Engineer: The target is a DUF3343 domain-containing protein from Blautia, possibly just one domain of it: MREKNLTVIITFVSTTQAMAMESRGKKTGFEGRIIPVPREISASCGLAWKCGGQNQDTVEKYLSEEDLEYEGIYQILM

The starting binder is an antibody Fv, numbered sequentially along each chain: VH: DVQLQESGPSLVKPSQTLSLTCSVTGDASRIRLFSWIRKFPGNRLEYMGYVLNTGYTYYNPSLKSRISITRDTSKNQYYLDLNSVTTEDTATYYCANGVSAYWGQGTLVTVSA VL: DIVLTQSPATLSVTPGNSVSLSCRASQSVLPFLHWYQQKSHESPRLLIKFIKVLLSGIPSRFSGSGSGTDFTLSINSVETEDFGMYFCQQSFSSNATFGGGTKLEIK

Modelled complex:
Amino acid sequence: MREKNLTVIITFVSTTQAMAMESRGKKTGFEGRIIPVPREISASCGLAWKCGGQNQDTVEKYLSEEDLEYEGIYQILM
Amino acid sequence: DVQLQESGPSLVKPSQTLSLTCSVTGDASRIRLFSWIRKFPGNRLEYMGYVLNTGYTYYNPSLKSRISITRDTSKNQYYLDLNSVTTEDTATYYCANGVSAYWGQGTLVTVSA
Amino acid sequence: DIVLTQSPATLSVTPGNSVSLSCRASQSVLPFLHWYQQKSHESPRLLIKFIKVLLSGIPSRFSGSGSGTDFTLSINSVETEDFGMYFCQQSFSSNATFGGGTKLEIK
């Protein structure tokens, strides 16, 4: 059985926000990638950002410092 | 644009509480993480702590029993309280937004009997 | 706490020459390593964030690089306005510690 890790997930109000996150993450080297919103968070077919292992404090500081808009921040075992 | 300005006393006696205010002007909605940093004589910078727009606070462990960072979002003001000061707390105090492109001008606080 | 060690403590340079300033972290902080300049009687000025991202308005003679725990700020062809203190900062941890600084001075 694969071990699950507590992972920080960022959700977005719009595709524009998701693309801004992806563009800024690539530019700054912030580890992570776009994924479909996990079912644990929403049944809808939206986009989310899966962080690469940063804790929530680090993620929140990053979003504030880069002035990135988002809907929510979640921690999920995956 | 966002502008930050520190205010408060420039002289505090030992054992008293140092209280500073940071006033934010311009687009205050851009403040989602707010920090206090101080610079000691000899050019050493110390990160003191932060408050998030959610209300969550973090304090440097070396200051944890003495420090409080609070906010009044209706006034766009952020506050530093540092209890039981000694002469070793003499420093220039800065407020800043995150990893900071936005710093206040700094205010020198001297702790002296 | 994550310790950042900057070297050298003082760097004397003739304008027009190039320099490299070192910051070594006690553990990996990638990519959360930032560089500031502070001139006398001024607030710190953010030059570079996330190792290599140059802030708007900062001259292109400034650049950053690094991997693992070793980070470098490079200034190509130093100008007289570049003299002052330089600090690295990590924001990987909640205690966003600074290095001890490098003073860049005229030779």
């Amino acid at each position: 059985m694969r071990e699950k890790n507590l992972t920080v997930i960022i959700t977005f109000v719009s595709t524009t926000q998701a693309m801004a996150m992806e563009s800024r993450g690539k530019k700054t080297g912030f580890e992570g990638r776009i994924i479909p919103v996990p079912r644990e968070i929403s049944a809808s077919c939206g986009l989310a950002w899966k962080c690469g292992g940063q804790n929530q404090d680090t993620v929140e500081k990053y979003l504030s410092e880069e002035d990135l808009e988002y809907e929510g921040i979640y921690q999920i075992l995956m | 644009d966002v502008q930050l300005q520190e205010s408060g006393p420039s002289l505090v006696k030992p054992s008293q509480t140092l209280s500073l205010t940071c006033s934010v002007t311009g687009d205050a909605s851009r403040i989602r993480l707010f920090s206090w940093i101080r610079k000691f004589p000899g050019n050493r910078l110390e990160y003191m702590g932060y408050v998030l727009n959610t209300g969550y606070t973090y304090y440097n462990p070396s200051l944890k029993s003495r420090i409080s960072i609070t906010r009044d979002t209706s006034k766009n003001q952020y506050y530093l309280d540092l209890n039981s000061v000694t002469t070793e707390d003499t420093a220039t105090y800065y407020c800043a937004n995150g990893v900071s492109a936005y710093w206040g001008q700094g205010t020198l606080v001297t702790v002296s009997a | 706490d994550i310790v950042l060690t900057q070297s050298p403590a003082t760097l004397s340079v003739t304008p027009g020459n190039s320099v490299s300033l070192s910051c070594r972290a006690s553990q990996s902080v990638l990519p959360f390593l930032h560089w500031y300049q502070q001139k006398s009687h001024e607030s710190p000025r953010l030059l570079i964030k996330f190792i290599k991202v140059l802030l708007s308005g900062i001259p292109s003679r400034f650049s950053g690089s690094g991997s693992g725990t070793d980070f470098t700020l490079s200034i190509n062809s130093v100008e007289t306005e570049d003299f002052g203190m330089y600090f690295c900062q990590q924001s990987f941890s909640s205690n966003a510690t600074f290095g001890g600084g490098t003073k860049l001075e005229i030779k």

Where does it sit?

Analyst: On a mostly helical surface. The heavy chain covers the target's acid-rich stretch from Asp57 to Asp67, which includes Lys61. The light chain shares that stretch and also reaches the target's Lys27 to Phe30. All structures and binding outcomes here come from a prediction model, not from measurement. Each design is compared with the reference, meaning the best design so far.

Engineer: Does heavy-chain Arg32 to Lys improve recognition of the target?

Analyst: No, predicted recognition is about the same. In CDR-H1, arginine hydrogen-bonds to the backbone of the target's Leu63 and Leu68. Lysine gives up those bonds but forms salt bridges with the target's Asp67 and Glu69, apparently an even trade.

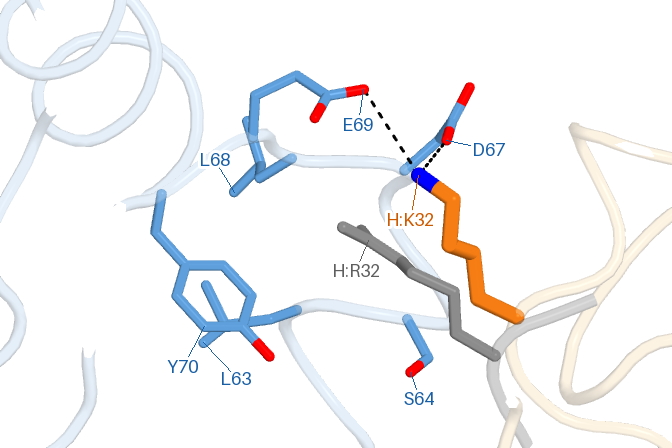
Heavy-chain Arg32 to Lys near the target's Leu63, Asp67, Leu68 and Glu69, with the old side chain gray, the new one orange and target residues blue. The close-ups each come from a single predicted structure, whose polar contacts are dashed; the text counts only contacts that most of the models share.

Engineer: True or false: with heavy-chain Leu52 to Tyr and light-chain Phe92 to Leu, the design binds less tightly than the reference.

Analyst: False; it is predicted to bind far more tightly and becomes the reference. In CDR-H2, tyrosine keeps leucine's packing against the target's Glu60 and adds a hydrogen bond to the Lys61 backbone. Light-chain position 92, in CDR-L3, keeps its backbone bond to the target's Thr58, while heavy-chain Leu33 loses one to Ser64. The new bond may explain the gain, but neither substitution is tested alone.

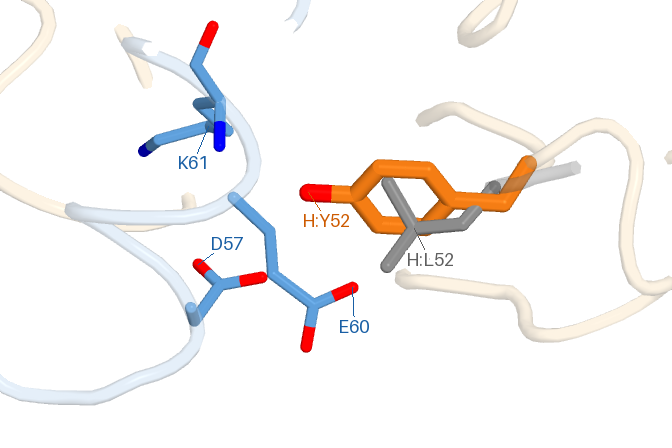
Heavy-chain Leu52 to Tyr beside the target's Asp57, Glu60 and Lys61.

Engineer: Is the version with heavy-chain Tyr52 to Phe and light-chain Leu92 to Lys a better binder?

Analyst: No, it is predicted to be poorer. Phenylalanine rests against the target's Glu60 and Lys61 but lacks the hydroxyl that bonds to the backbone. The light-chain lysine preserves the backbone bond to the target's Thr58. The missing hydroxyl is a plausible cause, though the added charge could also matter.

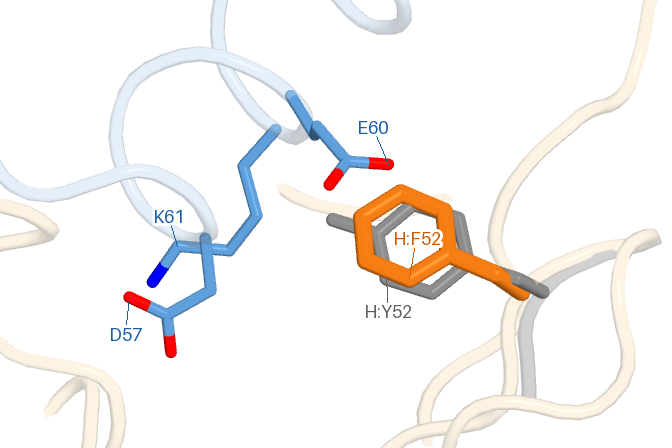
Heavy-chain Tyr52 to Phe beside the target's Asp57, Glu60 and Lys61.

Engineer: Is the binder worse after heavy-chain Tyr56 to Leu and light-chain Phe32 to Asp?

Analyst: Yes, it is predicted to bind far worse, and the model cannot place it reliably on the target. In the reference, heavy-chain Tyr56 only grazes the target's Asp57, whereas light-chain Phe32, in CDR-L1, lies against Phe30, Gln54 and Thr58. Replacing that ring with a small charged group seems the likelier harm, but the two effects are not separated.

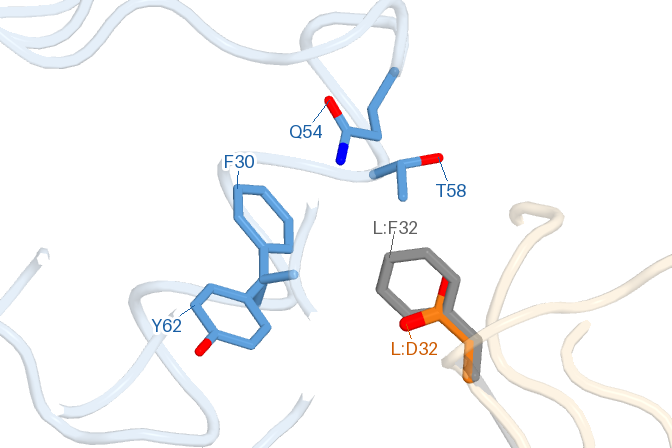
Light-chain Phe32 to Asp, laid onto the earlier design's pose, with the target's Phe30, Gln54, Thr58 and Tyr62.

Engineer: Does heavy-chain Tyr56 to Lys improve recognition?

Analyst: Yes, predicted recognition improves, and this becomes the reference. A CDR-H2 tyrosine that hardly reaches the target's Asp57 gives way to a lysine that forms a salt bridge with Glu60. This substitution stands alone, so the gain belongs to it, probably because a long, positive side chain suits these acids.

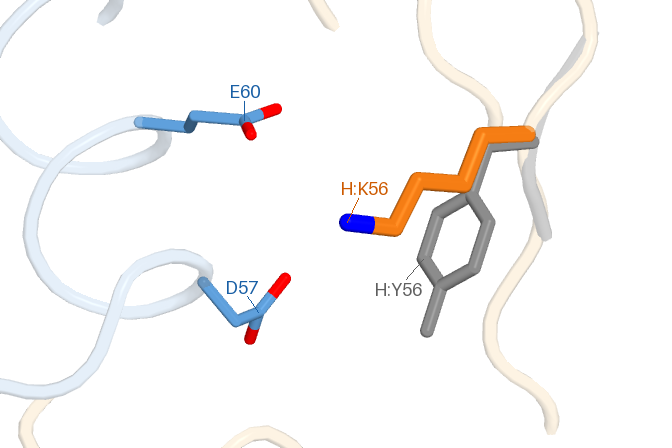
Heavy-chain Tyr56 to Lys with the target's Asp57 and Glu60.

Engineer: True or false: heavy-chain Arg32 to Lys with light-chain Ala96 to Asp binds less tightly than the reference.

Analyst: False; modelled binding is tighter, and both substitutions carry forward. Heavy-chain Lys32 retains the salt bridges that arginine by now makes with the target's Asp67 and Glu69, but drops its backbone bonds and Ser64 packing. In CDR-L3, alanine has no lasting contact, while aspartate pairs with the target's Lys61, despite lying near the like-charged Glu65.

Elsewhere, heavy-chain Tyr50 loses its hydrogen bond to the target's Asp57, light-chain Ser91 its bond to Lys61, and light-chain Val53 its contact with Thr28. The lysine's earlier neutral result points toward the aspartate, but that comes from a different background.

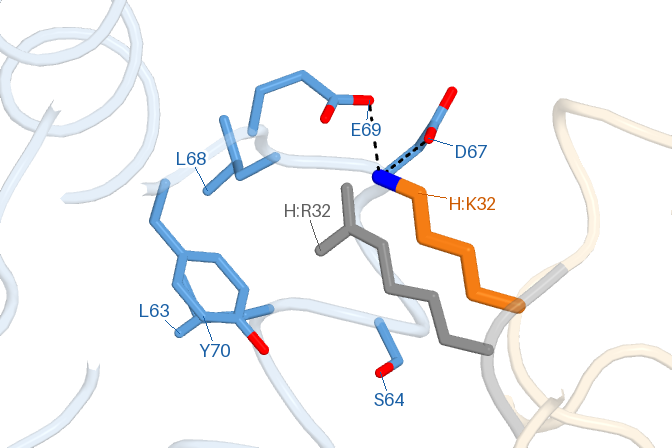
Heavy-chain Arg32 to Lys near the target's Leu63, Ser64, Asp67, Leu68 and Glu69.

Engineer: Do heavy-chain Ser100 to Ala and light-chain Leu30 to Gly make a better binder?

Analyst: No, it is predicted to be on par with the reference. Neither position, in CDR-H3 and CDR-L1 respectively, holds a stable target contact before or after. Heavy-chain Tyr58 picks up the target's Asp57 and light-chain Val53 regains Thr28, without evident benefit.

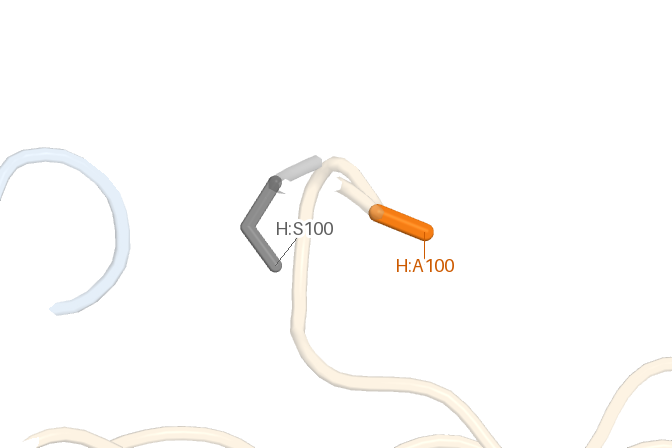
Heavy-chain Ser100 to Ala, with no target residue close enough to draw.

Engineer: Is the binder worse after heavy-chain Ser100 to Ala alone?

Analyst: No, it is expected to bind about the same. The lost hydroxyl has no regular partner on the target. Light-chain Phe32 gains packing with the target's Tyr62, and light-chain Ser93 a backbone bond to Lys61, but the outcome does not shift.

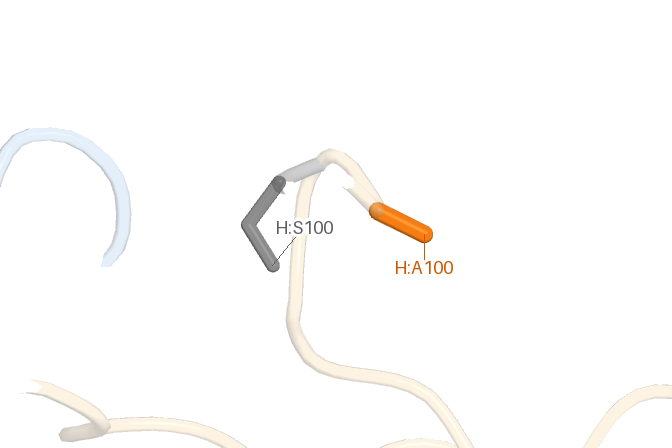
Heavy-chain Ser100 to Ala, with no target residue within drawing range.

Engineer: Does heavy-chain Phe34 to Leu improve recognition?

Analyst: No, predicted recognition is unaffected. Although this position lies in CDR-H1, neither side chain consistently touches the target, which may be why the smaller one is tolerated.

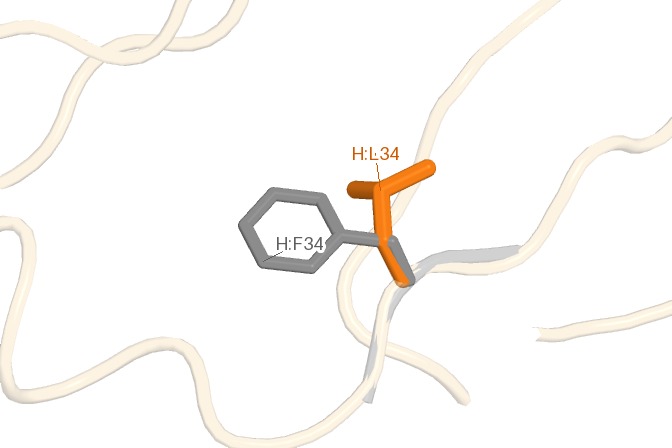
Heavy-chain Phe34 to Leu, with no target residue near enough to show.

Engineer: True or false: light-chain Asn95 to Pro binds less tightly than the reference.

Analyst: False; computed binding is roughly equal. Proline restricts the backbone, but CDR-L3 appears to accommodate it here, and neither residue keeps a contact with the target.

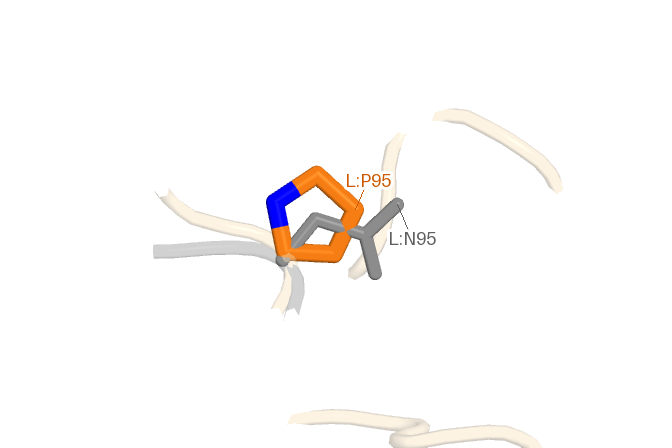
Light-chain Asn95 to Pro, with no target residue close enough to draw.

Engineer: Is the version with light-chain Pro31 to Val and light-chain Lys52 to His a better binder?

Analyst: No, the predictions put it level with the reference. Valine takes over proline's CDR-L1 contact with the target's Gly29. In CDR-L2, lysine has no persistent contact and histidine merely brushes the target's Lys27, so little changes.

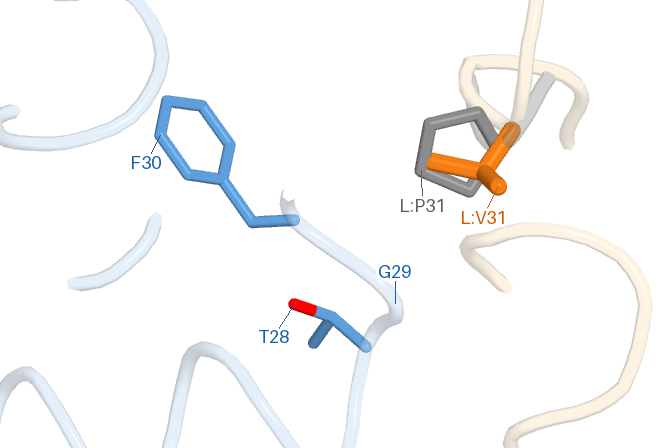
Light-chain Pro31 to Val by the target's Thr28, Gly29 and Phe30.

Engineer: Is the binder worse after heavy-chain Tyr52 to Glu and light-chain Ser94 to Gln?

Analyst: No, it is predicted to bind about the same. Glutamate loses tyrosine's packing and its bond to the target's Lys61 backbone, and sits near the like-charged Glu60, but it hydrogen-bonds to Ser64. In CDR-L3, glutamine packs against the target's Asp57, which serine only skims. Heavy-chain Lys32, heavy-chain Leu33 and light-chain Ser93 also gain contacts. These gains may offset the losses, so the ring is not indispensable in this combination.

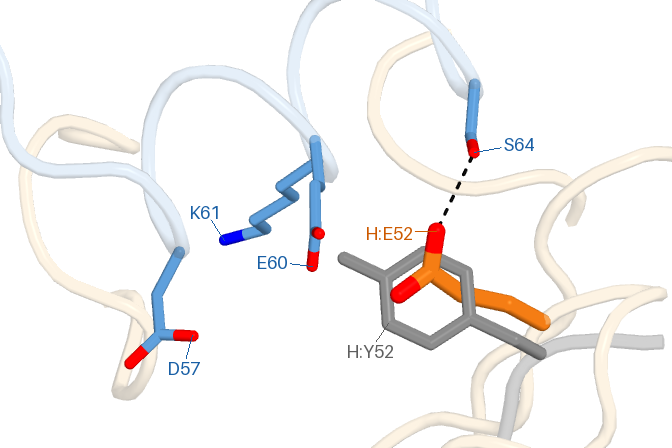
Heavy-chain Tyr52 to Glu with the target's Asp57, Glu60, Lys61 and Ser64.

Engineer: Does heavy-chain Ser100 to Ala with light-chain Pro31 to Val improve recognition?

Analyst: No, modelled recognition is essentially unchanged. The alanine stays out of steady contact, and the valine meets the target's Gly29 as proline does. Light-chain Ser91 and Ser93 gain backbone bonds to the target's Lys61, with no clear payoff.

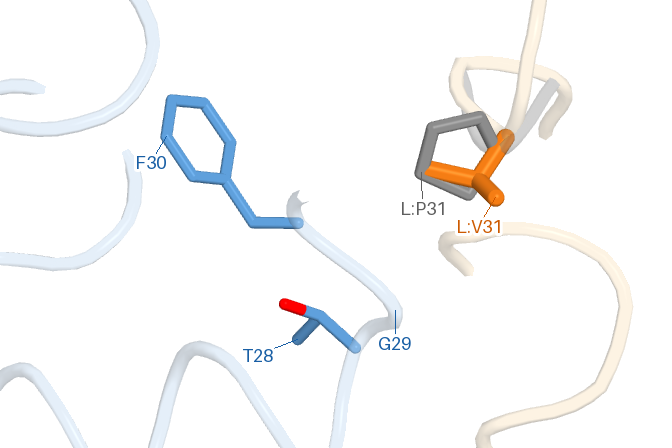
Light-chain Pro31 to Val next to the target's Thr28, Gly29 and Phe30.

Engineer: True or false: light-chain Pro31 to Val alone binds less tightly than the reference.

Analyst: False; predicted binding is roughly equal. Both small, nonpolar side chains rest on the target's Gly29, suggesting that this contact does not need proline's rigidity.

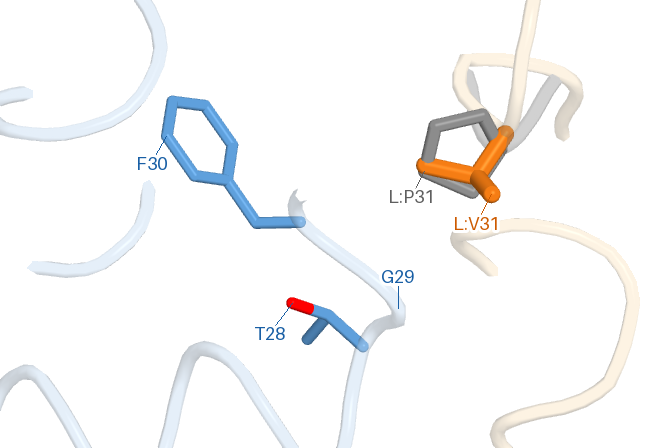
Light-chain Pro31 to Val with the target's Thr28, Gly29 and Phe30.

Engineer: Do heavy-chain Arg30 to Tyr and heavy-chain Tyr52 to Asp make a better binder?

Analyst: No, the prediction is a poorer binder. In CDR-H1, tyrosine packs against the target's Asp67, which arginine scarcely reaches in the reference, but it removes a positive charge near that acid. Aspartate loses the old tyrosine's hold on the target's Glu60, Lys61 and Ser64. It may be too short to find the hydrogen bond that glutamate makes, though either substitution could contribute.

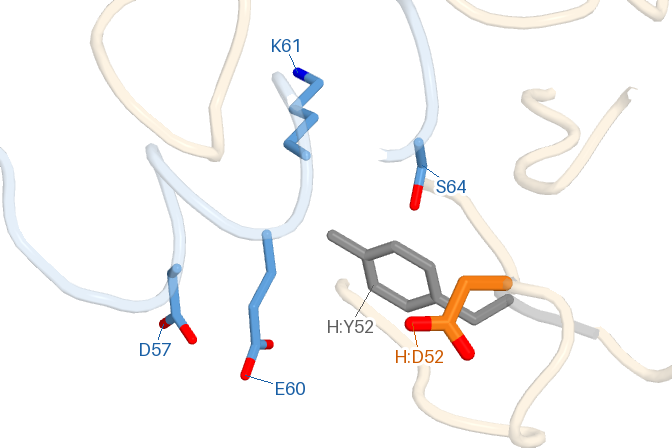
Heavy-chain Tyr52 to Asp with the target's Asp57, Glu60, Lys61 and Ser64.

Engineer: Is the binder worse after light-chain Phe32 to Trp and light-chain Val53 to Phe?

Analyst: Yes, it is predicted to bind far worse. Tryptophan keeps the target's Phe30, Gln54 and Thr58 and adds Tyr62. In CDR-L2, phenylalanine keeps the target's Lys27 and adds Thr28. These contacts do not explain the drop; crowding by either larger side chain is only a guess.

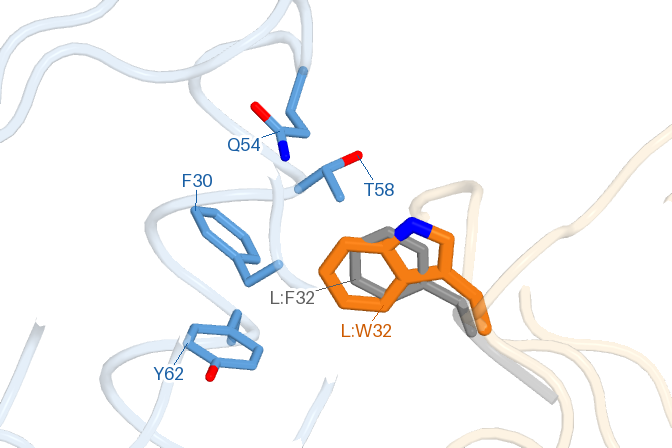
Light-chain Phe32 to Trp among the target's Phe30, Gln54, Thr58 and Tyr62.

Engineer: Which design is best overall?

Analyst: The one with heavy-chain Lys32, Tyr52 and Lys56 and light-chain Leu92 and Asp96. It has a confidently modelled interface and is predicted to bind far better than the start: VH: DVQLQESGPSLVKPSQTLSLTCSVTGDASRIKLFSWIRKFPGNRLEYMGYVYNTGKTYYNPSLKSRISITRDTSKNQYYLDLNSVTTEDTATYYCANGVSAYWGQGTLVTVSA VL: DIVLTQSPATLSVTPGNSVSLSCRASQSVLPFLHWYQQKSHESPRLLIKFIKVLLSGIPSRFSGSGSGTDFTLSINSVETEDFGMYFCQQSLSSNDTFGGGTKLEIK

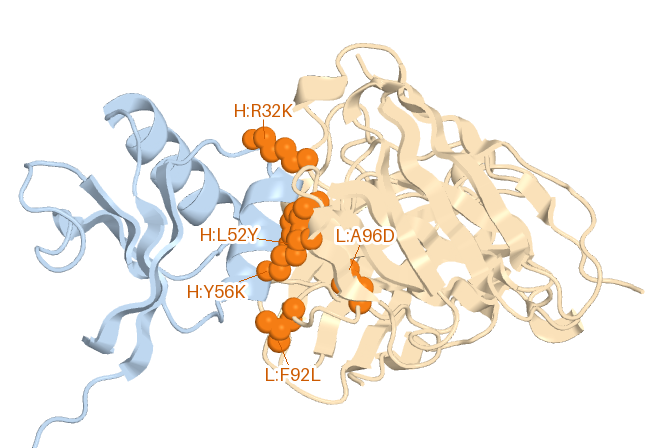
The whole final complex, with the target pale blue, the binder pale orange and side chains that differ from the start as orange spheres.

Engineer: What does this target want from a binder?

Analyst: The predictions favor complementary charges. Heavy-chain Lys56, the only gain traced to a single substitution, pairs with the target's Asp57 and Glu60 in the final design. Heavy-chain Lys32 meets the target's Asp67 and Glu69, light-chain framework Lys49 meets Glu66, and light-chain Asp96 meets Lys61.

At heavy-chain position 52, they favor a side chain that can reach and hydrogen-bond to the helix. Tyrosine and glutamate do so, while designs with leucine, phenylalanine or aspartate fare worse, always alongside another change.

Light-chain Phe32 supplies aromatic packing against the target's Phe30, Gln54 and Thr58, as does light-chain Phe50 against Thr28, Tyr62 and Glu66. Heavy-chain Leu33, Tyr50 and Val99 add packing along the target's Lys61 to Glu65, and light-chain Leu92 bonds to Thr58 through its backbone.

The predictions argue against aspartate or tryptophan at light-chain 32 and phenylalanine at light-chain 53, although each appears only in a pair. The substitutions tried at heavy-chain 34 and 100 and light-chain 30, 31, 52 and 95 offer little, and extra contacts alone do not guarantee tighter predicted binding.